The target is a MoaD/ThiS family protein from unclassified Okeania.

Target sequence: MAIKVNYFAQIKQVVGGIDSETIQLETPCSVKQLVNKLVENHGDSLQNLLLDSSGNLRSTILLVIGDAQIPWNSPVEIKEGDEISLLSPLAGG

Starting antibody Fv, each chain numbered sequentially: VH: EVQLVESGGGLVQPGGSLRLSCAASGFTLSNTFMNWVRQAPGKGLEWVGFILILDKSHTTEYSTSVKGRFTISRDNSKNTLYLQMNSLRAEDTAVYYCARDDLEEYEAFWGQGTLVTVSS VL: DIQMTQSPSSLSASVGDRVTITCRASSSVDGVHWYQQKPGKAPKLLIYDTSNLYSGVPSRFSGSGSGTDYTLTISSLQPEDFATYYCQQFDGTSYTFGQGTKLEIK

In silico complex, binder last:
């Protein structure tokens, strides 16, 4: 099964400038499993941007599925055709 | 050139309503993160709310001080963001700014603000 | 809600001085942004995510900190740096600004 991950701003920079990536999954996964897979694929630069020293998603990172922001500890199951967006907003705006 | 121009401010009675506009030029309201921020006279900055636009969908969040009274919306045909303010109170008196976080170009822009005065 | 407290609330300094403004969060945060605002103008971003210099901002500005304590430093104050400075944090759903620090040039 396949899902799409969109990268914006700072996050796009650390993943080599790509706008999006298709992730192949054998089964539906959790938010934590997805993020850990992305970090495995892209290395320390992405890890340092997304995760704190305890391995939790930094509060400055927005993770969005469709039109809903999804918390790090959400029981949401990521499944076929989901489109995930990762953002690190800049301004107070 | 990117510009944000707020308008629609003015004097309004407590309990009244007012709609602010934020006209955007130099970019389109797609894949963008927009905020409303206000500043009471002589005071600091206070976040009002945001709209995150991703393709055809959007997500909004509001500060607890305005949730349920204020609504952020947009009109793509006019490339304009709106702040609908209902049940206005004296503490809503402020200059209101719209601000853009460019999700594609990693840039931040602010408008010049529009003054809202809530007074009897 | 997280509260951001800036120190000092105001200060006066001379051109060429090194100036430090602090921002303290009521609980640990993952970083702050710093803004400059001149009278009658919209704020401008200076430093994002604690220590990153925004495009076009002079290198005399720098930021540091972690946890609850963050600083903005101007290494050699210039006349155009007269302004009010704000720190701001984002917790994933809401933003909080500090109350501001007014910098006056002697």
């Amino acid at each position: 099964m396949a899902i799409k991950v969109n990268y914006f701003a700072q996050i796009k920079q650390v993943v080599g400038g790509i706008d999006s990536e298709t992730i192949q999954l054998e089964t539906p996964c959790s938010v934590k499993q997805l993020v850990n897979k992305l970090v495995e694929n892209h290395g320390d630069s992405l890890q340092n941007l997304l995760l704190d020293s305890s391995g939790n998603l930094r509060s400055t990172i927005l993770l969005v599925i469709g039109d809903a922001q999804i918390p790090w500890n959400s029981p949401v199951e990521i499944k076929e055709g989901d489109e995930i967006s990762l953002l690190s907003p800049l301004a107070g705006g | 050139e990117v510009q944000l121009v707020e308008s629609g401010g003015g004097l309004v009675q407590p309990g009244g309503s007012l709609r602010l506009s934020c006209a955007a030029s130099g970019f389109t309201l797609s894949n963008t993160f927009m905020n409303w921020v206000r500043q009471a006279p002589g005071k600091g900055l206070e976040w009002v709310g945001f709209i995150l636009i991703l393709d055809k969908s959007h997500t909004t969040e509001y500060s607890t001080s305005v949730k349920g009274r204020f609504t952020i919306s947009r009109d793509n045909s006019k490339n304009t963001l709106y702040l609908q303010m209902n049940s206005l109170r004296a503490e809503d008196t402020a200059v209101y700014y719209c601000a853009r976080d460019d999700l594609e170009e990693y840039e931040a822009f602010w408008g010049q603000g529009t003054l809202v005065t809530v007074s009897s | 809600d997280i509260q951001m407290t800036q120190s000092p609330s105001s200060l006066s300094a001379s051109v060429g001085d090194r100036v430090t403004i602090t921002c303290r969060a009521s609980s640990s945060v993952d970083g702050v942004h710093w803004y400059q605002q001149k009278p009658g103008k919209a704020p401008k971003l200076l430093i994002y995510d604690t220590s990153n210099l925004y495009s076009g901002v002079p290198s005399r500005f720098s930021g540091s900190g972690s946890g609850t304590d963050y600083t903005l430093t101007i290494s050699s104050l210039q006349p155009e740096d007269f302004a009010t400075y704000y720190c701001q944090q984002f917790d994933g759903t809401s933003y909080t600004f500090g109350q501001g620090t007014k910098l006056e040039i002697k």

All structures and binding effects here are predictions rather than measurements, and they may be mistaken.

## Two leucines in CDR-H1

What do heavy F33L and N35L do to the starting design, our first template? The variant ranks lower. Heavy F33 rests against target P89, and heavy N35 against the target's terminal G92 and G93. The variant has no reliable pose, so its contacts cannot explain the drop.

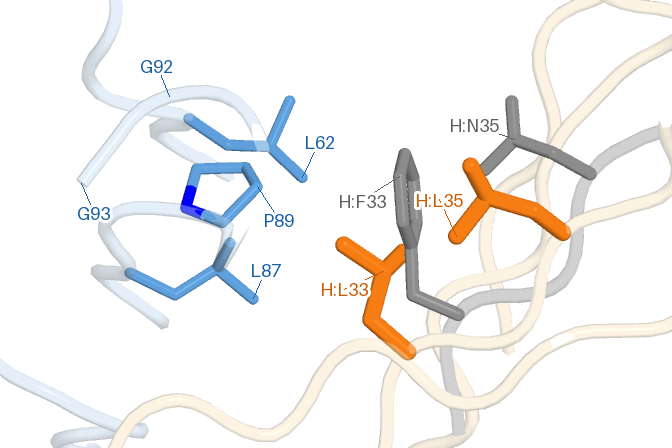
Heavy F33L and N35L near target P89, G92 and G93, with old side chains gray, new ones orange and target residues blue. These views use one predicted model apiece and draw its polar contacts as dashes; a bond that most other predictions lack is treated as absent in the text.

## Longer charged side chains

How about heavy A108K with light D30E? The pair is predicted to be helpful. In CDR-H3, alanine only grazes target A91, whereas lysine hydrogen-bonds to its backbone and meets target G93. A positive charge may suit the target's C-terminus.

In CDR-L1, glutamate keeps the hydrogen bonds to target S59, though it nears the negative target D52. Either change could be responsible, and both enter the template.

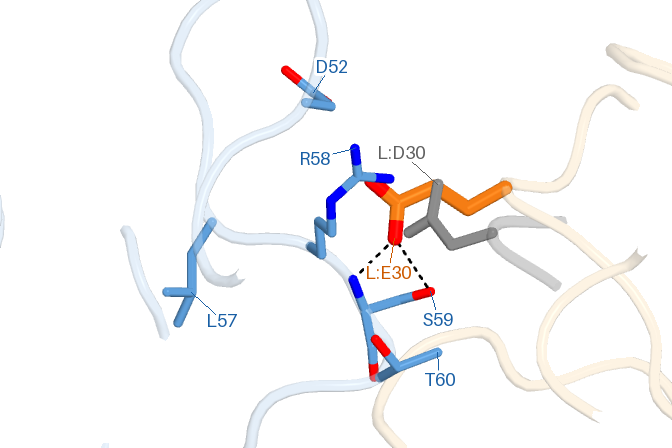
Light D30E beside target D52, R58 and S59.

## Lysine and alanine in CDR-L3

What follows from light T93K and Y95A? This variant ranks far higher and becomes the template. Light position 93 has no stable target contact before or after. At light 95, a ring lying against target G92 gives way to a methyl that just brushes target G93.

Heavy D101 gains a hydrogen bond to the target G92 backbone, and heavy S57 and H58 gain bonds to target D67. Removing the ring may let the target's tail settle, though neither change is tested alone.

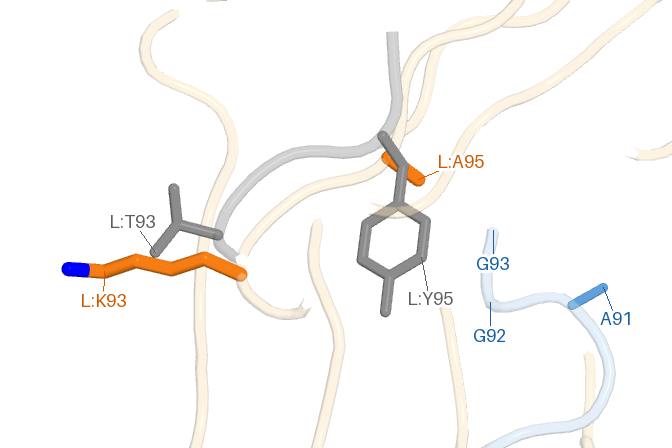
Light Y95A and T93K with target A91, G92 and G93.

## Around the target's tail

Where do heavy N35I and D101N leave the design? It ranks lower. Isoleucine still touches target G93 but cannot supply asparagine's hydrogen bond. In CDR-H3, heavy N101 keeps aspartate's bonds to the backbone of target L90 and G92 but loses the one to A91. A thinner polar network around the tail is a plausible cause.

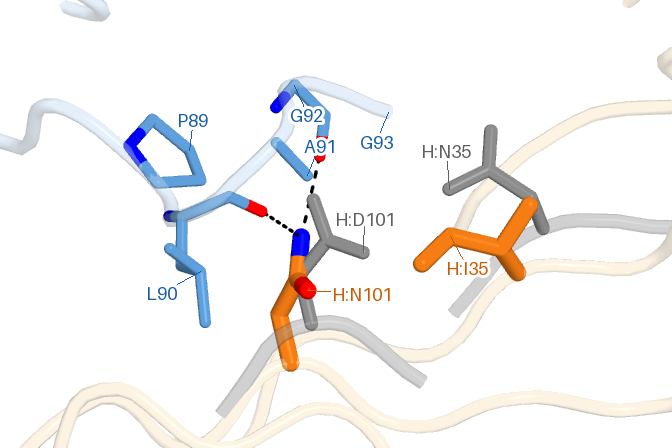
Heavy D101N and N35I along target P89 to G93.

## Two heavy-chain phenylalanines

What happens with heavy F33Y and F50I? They are predicted to be very harmful. Tyrosine adds hydrogen bonds to the backbone of target T60 and L87, while isoleucine in CDR-H2 trades a faint touch on target Q69 for packing against P89. But the pose moves, and heavy N31, N35 and L52 lose packing contacts, which may outweigh the gains.

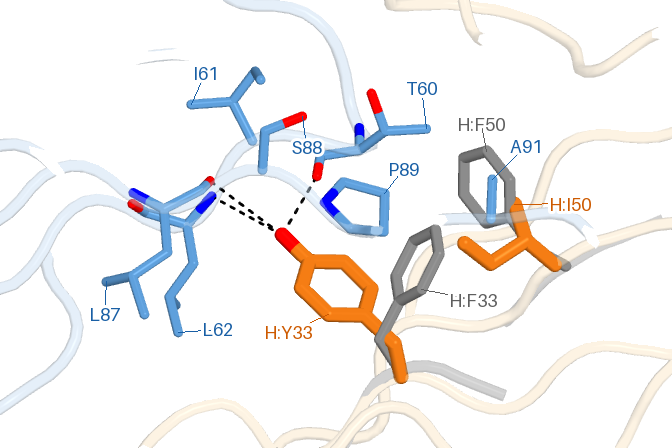
Heavy F33Y and F50I near target T60, L87 and P89, with the old binder overlaid on the new pose.

## Revisiting light 30 and 95

What if light E30D and A95Y restore two starting residues? The result ranks far lower. In the template, light E30 forms a salt bridge with target R58; the shorter aspartate loses it and bonds to target S59. Tyrosine returns against target A91 and G92, and light H33 loses its bond to target A91. Shorter reach, a crowded tail or both could be the cost.

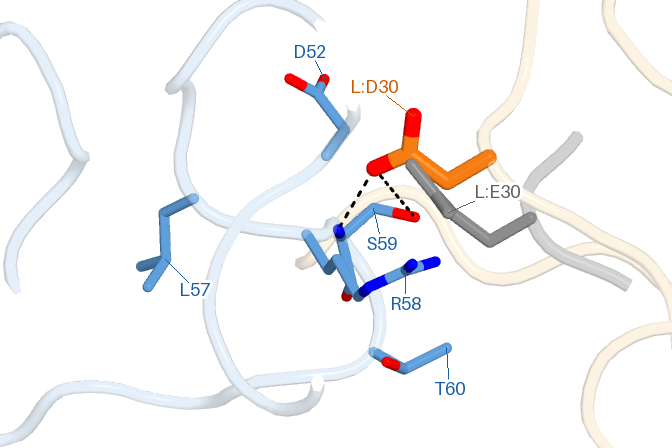
Light E30D beside target R58, S59 and T60.

## Both CDR3 loops

How do heavy Y106S and light G92L fare? They rank far lower, with no dependable pose. In the template, heavy Y106 covers target A9, Q10, P89 and L90, a span serine is unlikely to match. The light G92 backbone bonds to target S59 and Q69, an arrangement that may leave no room for leucine.

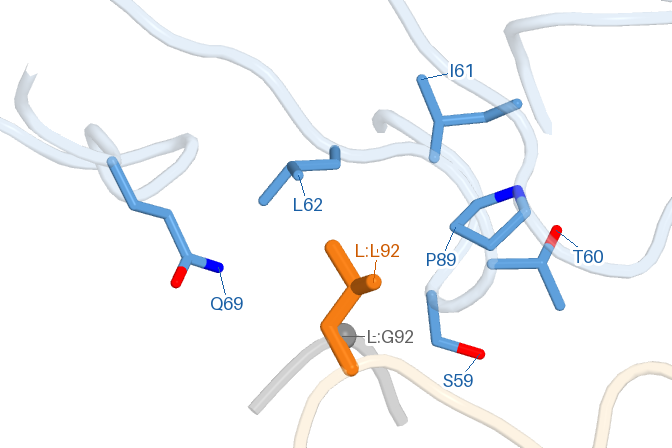
Light G92L near target S59 and Q69.

## A hydroxyl and an amide

What about combining heavy F33Y with D101N? The combination is predicted to be very harmful. Tyrosine stays on target P89 but contacts L62 in place of G92. Asparagine merely rests against target A91, without aspartate's hydrogen bonds to the tail. This suggests that a carboxylate suits the tail's backbone amides.

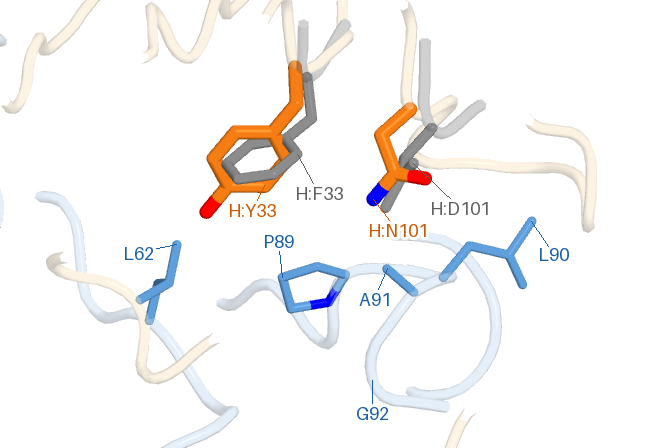
Heavy F33Y and D101N with target L62 and P89 to G92.

## Heavy 50 and 106

Do heavy F50R and Y106F shift the ranking? Yes, the variant ranks far lower. Arginine turns a marginal contact with target Q69 into a hydrogen bond. Phenylalanine, lacking a hydroxyl, loses the bond to target Q10 and retains only the packing on L90, perhaps a greater loss than arginine can offset.

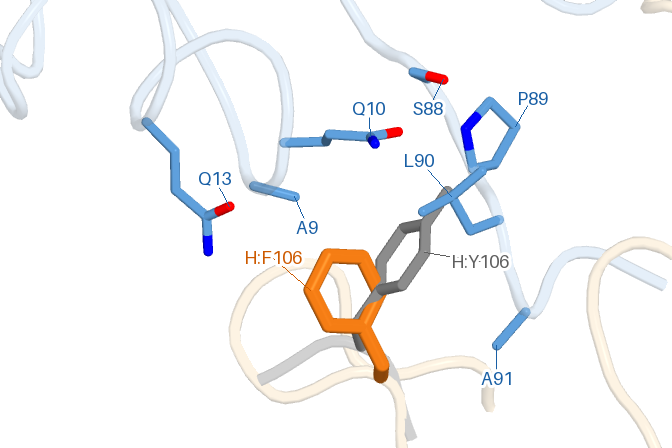
Heavy Y106F near target A9, Q10 and L90.

## Light 33 and 91

What comes of light H33Y and D91S? The pair is predicted to be very harmful. The CDR-L1 histidine bonds to the target A91 backbone; the bulkier tyrosine bonds to target P89 instead, in an altered pose. The CDR-L3 serine, like aspartate, only skims the target. Heavy-chain bonds to target D67 also disappear, possibly because of that movement.

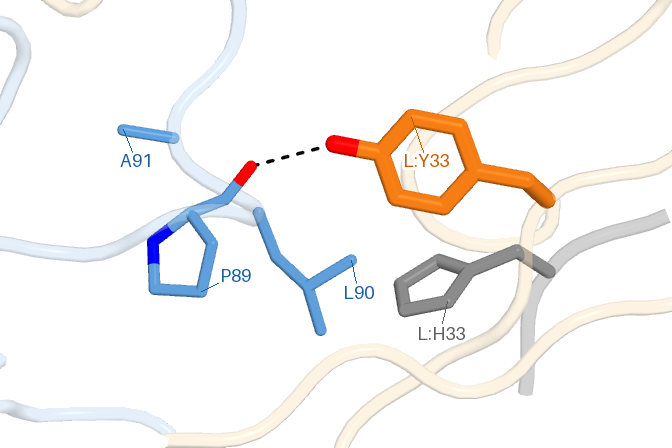
Light H33Y beside target P89, L90 and A91.

## Two glutamates

What is the effect of heavy E107D with light E30Q? The design ranks far lower. Heavy 107, in CDR-H3, hardly reaches target L90 either way. Light Q30 has glutamate's length without its charge, so it touches target R58 but loses the salt bridge, the likelier explanation.

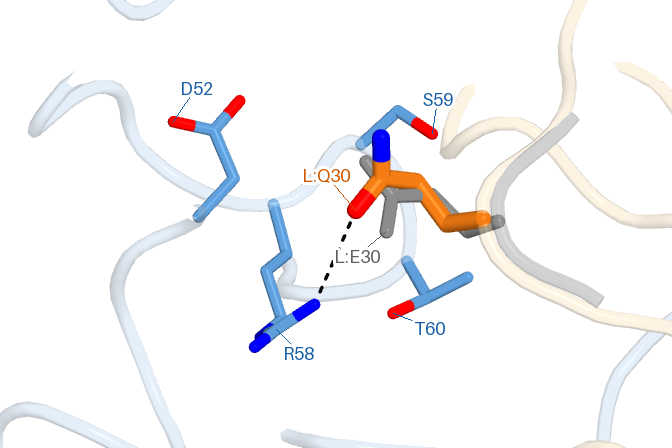
Light E30Q near target D52, R58 and T60.

## Serine and asparagine trade places

How does CDR-H1 take heavy S30N and N35S? The changes are predicted to be helpful, and both join the template. Heavy 30 makes no lasting target contact in either form. Serine at heavy 35 gives up the hydrogen bond to target G93 and only grazes the tail. Heavy S57 and D101 gain packing on target G66 and P89, respectively, but the contacts do not clearly explain the improvement.

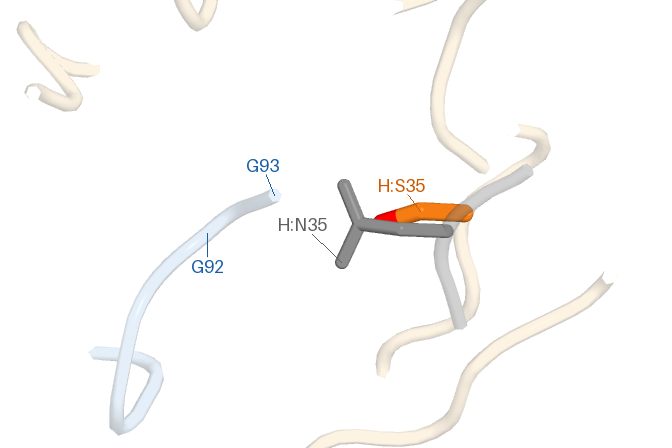
Heavy N35S beside target G92 and G93.

## Light 30 and the framework

What do light E30F and Y48V bring? The variant ranks far lower and cannot be placed reliably. Phenylalanine cannot form glutamate's salt bridge with target R58, and valine may be too short to reach target L90 as the framework tyrosine does.

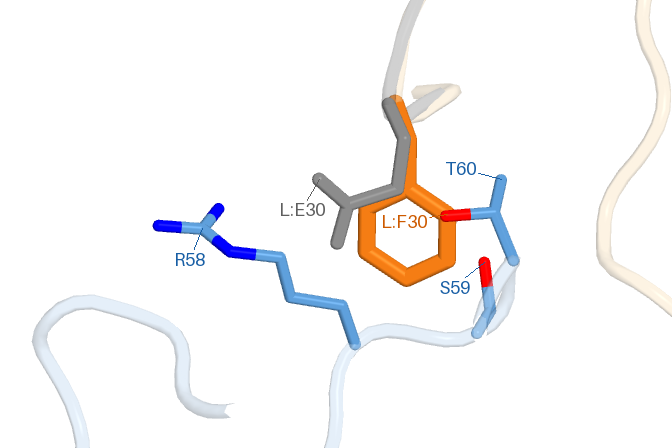
Light E30F near target R58, S59 and T60, overlaid on the template's pose.

## Across CDR-H1 and CDR-H2

And heavy F33Y alongside S57Q? This is predicted to be very harmful, and the pose is uncertain. In the template, heavy F33 lies against target P89 and G92, while heavy S57 fits against target G66 and bonds to D67. Either spot may be too tight for a larger side chain.

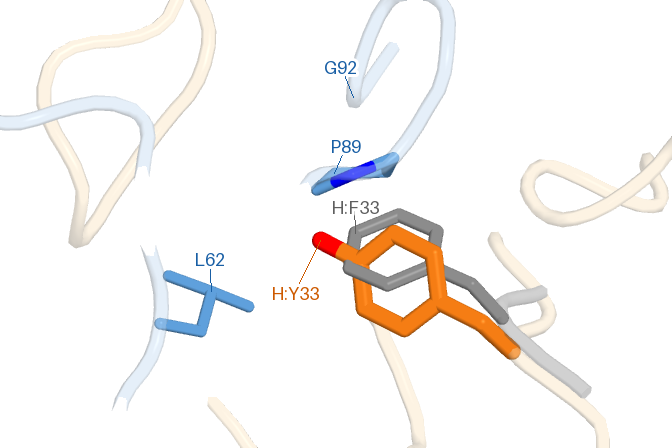
Heavy F33Y near target L62, P89 and G92, overlaid on the template's pose.

## Two nonpolar replacements

Where do heavy Y106F and light H33I rank? Far lower than the template. Phenylalanine still contacts target Q10 and L90, and isoleucine still meets target A91, but the hydrogen bonds to Q10 and A91 are gone. Packing alone seems insufficient at one or both sites.

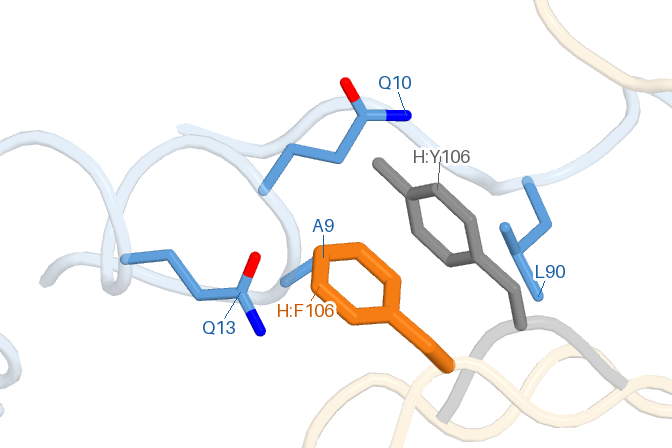
Heavy Y106F with target A9, Q10, Q13 and L90.

## Heavy 33 and 108

What happens when heavy F33L accompanies K108A? The variant ranks far lower. Leucine keeps target P89 but exchanges G92 for L87, and alanine touches target G93 without lysine's hydrogen bond. The binder also repositions and loses bonds to target D67, so the cost may be spread across the interface.

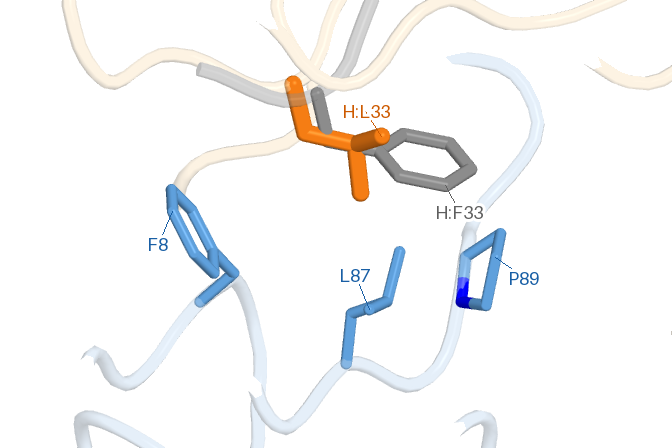
Heavy F33L near target F8, L87 and P89, with the old binder overlaid on the new pose.

## What this target wants

The best design carries heavy S30N, N35S and A108K with light D30E, T93K and Y95A, and it ranks far higher than the start.

Its sequence: VH: EVQLVESGGGLVQPGGSLRLSCAASGFTLNNTFMSWVRQAPGKGLEWVGFILILDKSHTTEYSTSVKGRFTISRDNSKNTLYLQMNSLRAEDTAVYYCARDDLEEYEKFWGQGTLVTVSS VL: DIQMTQSPSSLSASVGDRVTITCRASSSVEGVHWYQQKPGKAPKLLIYDTSNLYSGVPSRFSGSGSGTDYTLTISSLQPEDFATYYCQQFDGKSATFGQGTKLEIK

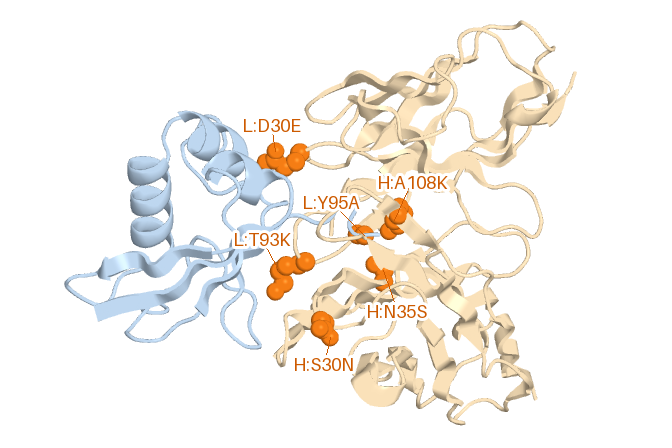
The final complex, with the target pale blue, the binder pale orange and changed side chains as orange spheres.

Because changes come in pairs, single-position preferences are inferences. The predictions favor polar partners for the backbone of the target's tail, L90 to G93: aspartate at heavy 101, lysine at heavy 108 and histidine at light 33, with small residues nearby at heavy 35 and light 95.

They also favor aromatic packing, with heavy F33 and light F90 on target P89, and light Y48 and heavy Y106 on target L90. Further out, the favored design keeps the heavy Y106 hydroxyl for target Q10, glutamate at light 30 for target R58, serine at heavy 57 for target D67 and glycine at light 92 for target S59.

The predictions argue against leucine or tyrosine at heavy 33, bulky hydrophobic residues at heavy 35, a ring at light 95, and removing the charge at heavy 101, heavy 108 or light 30.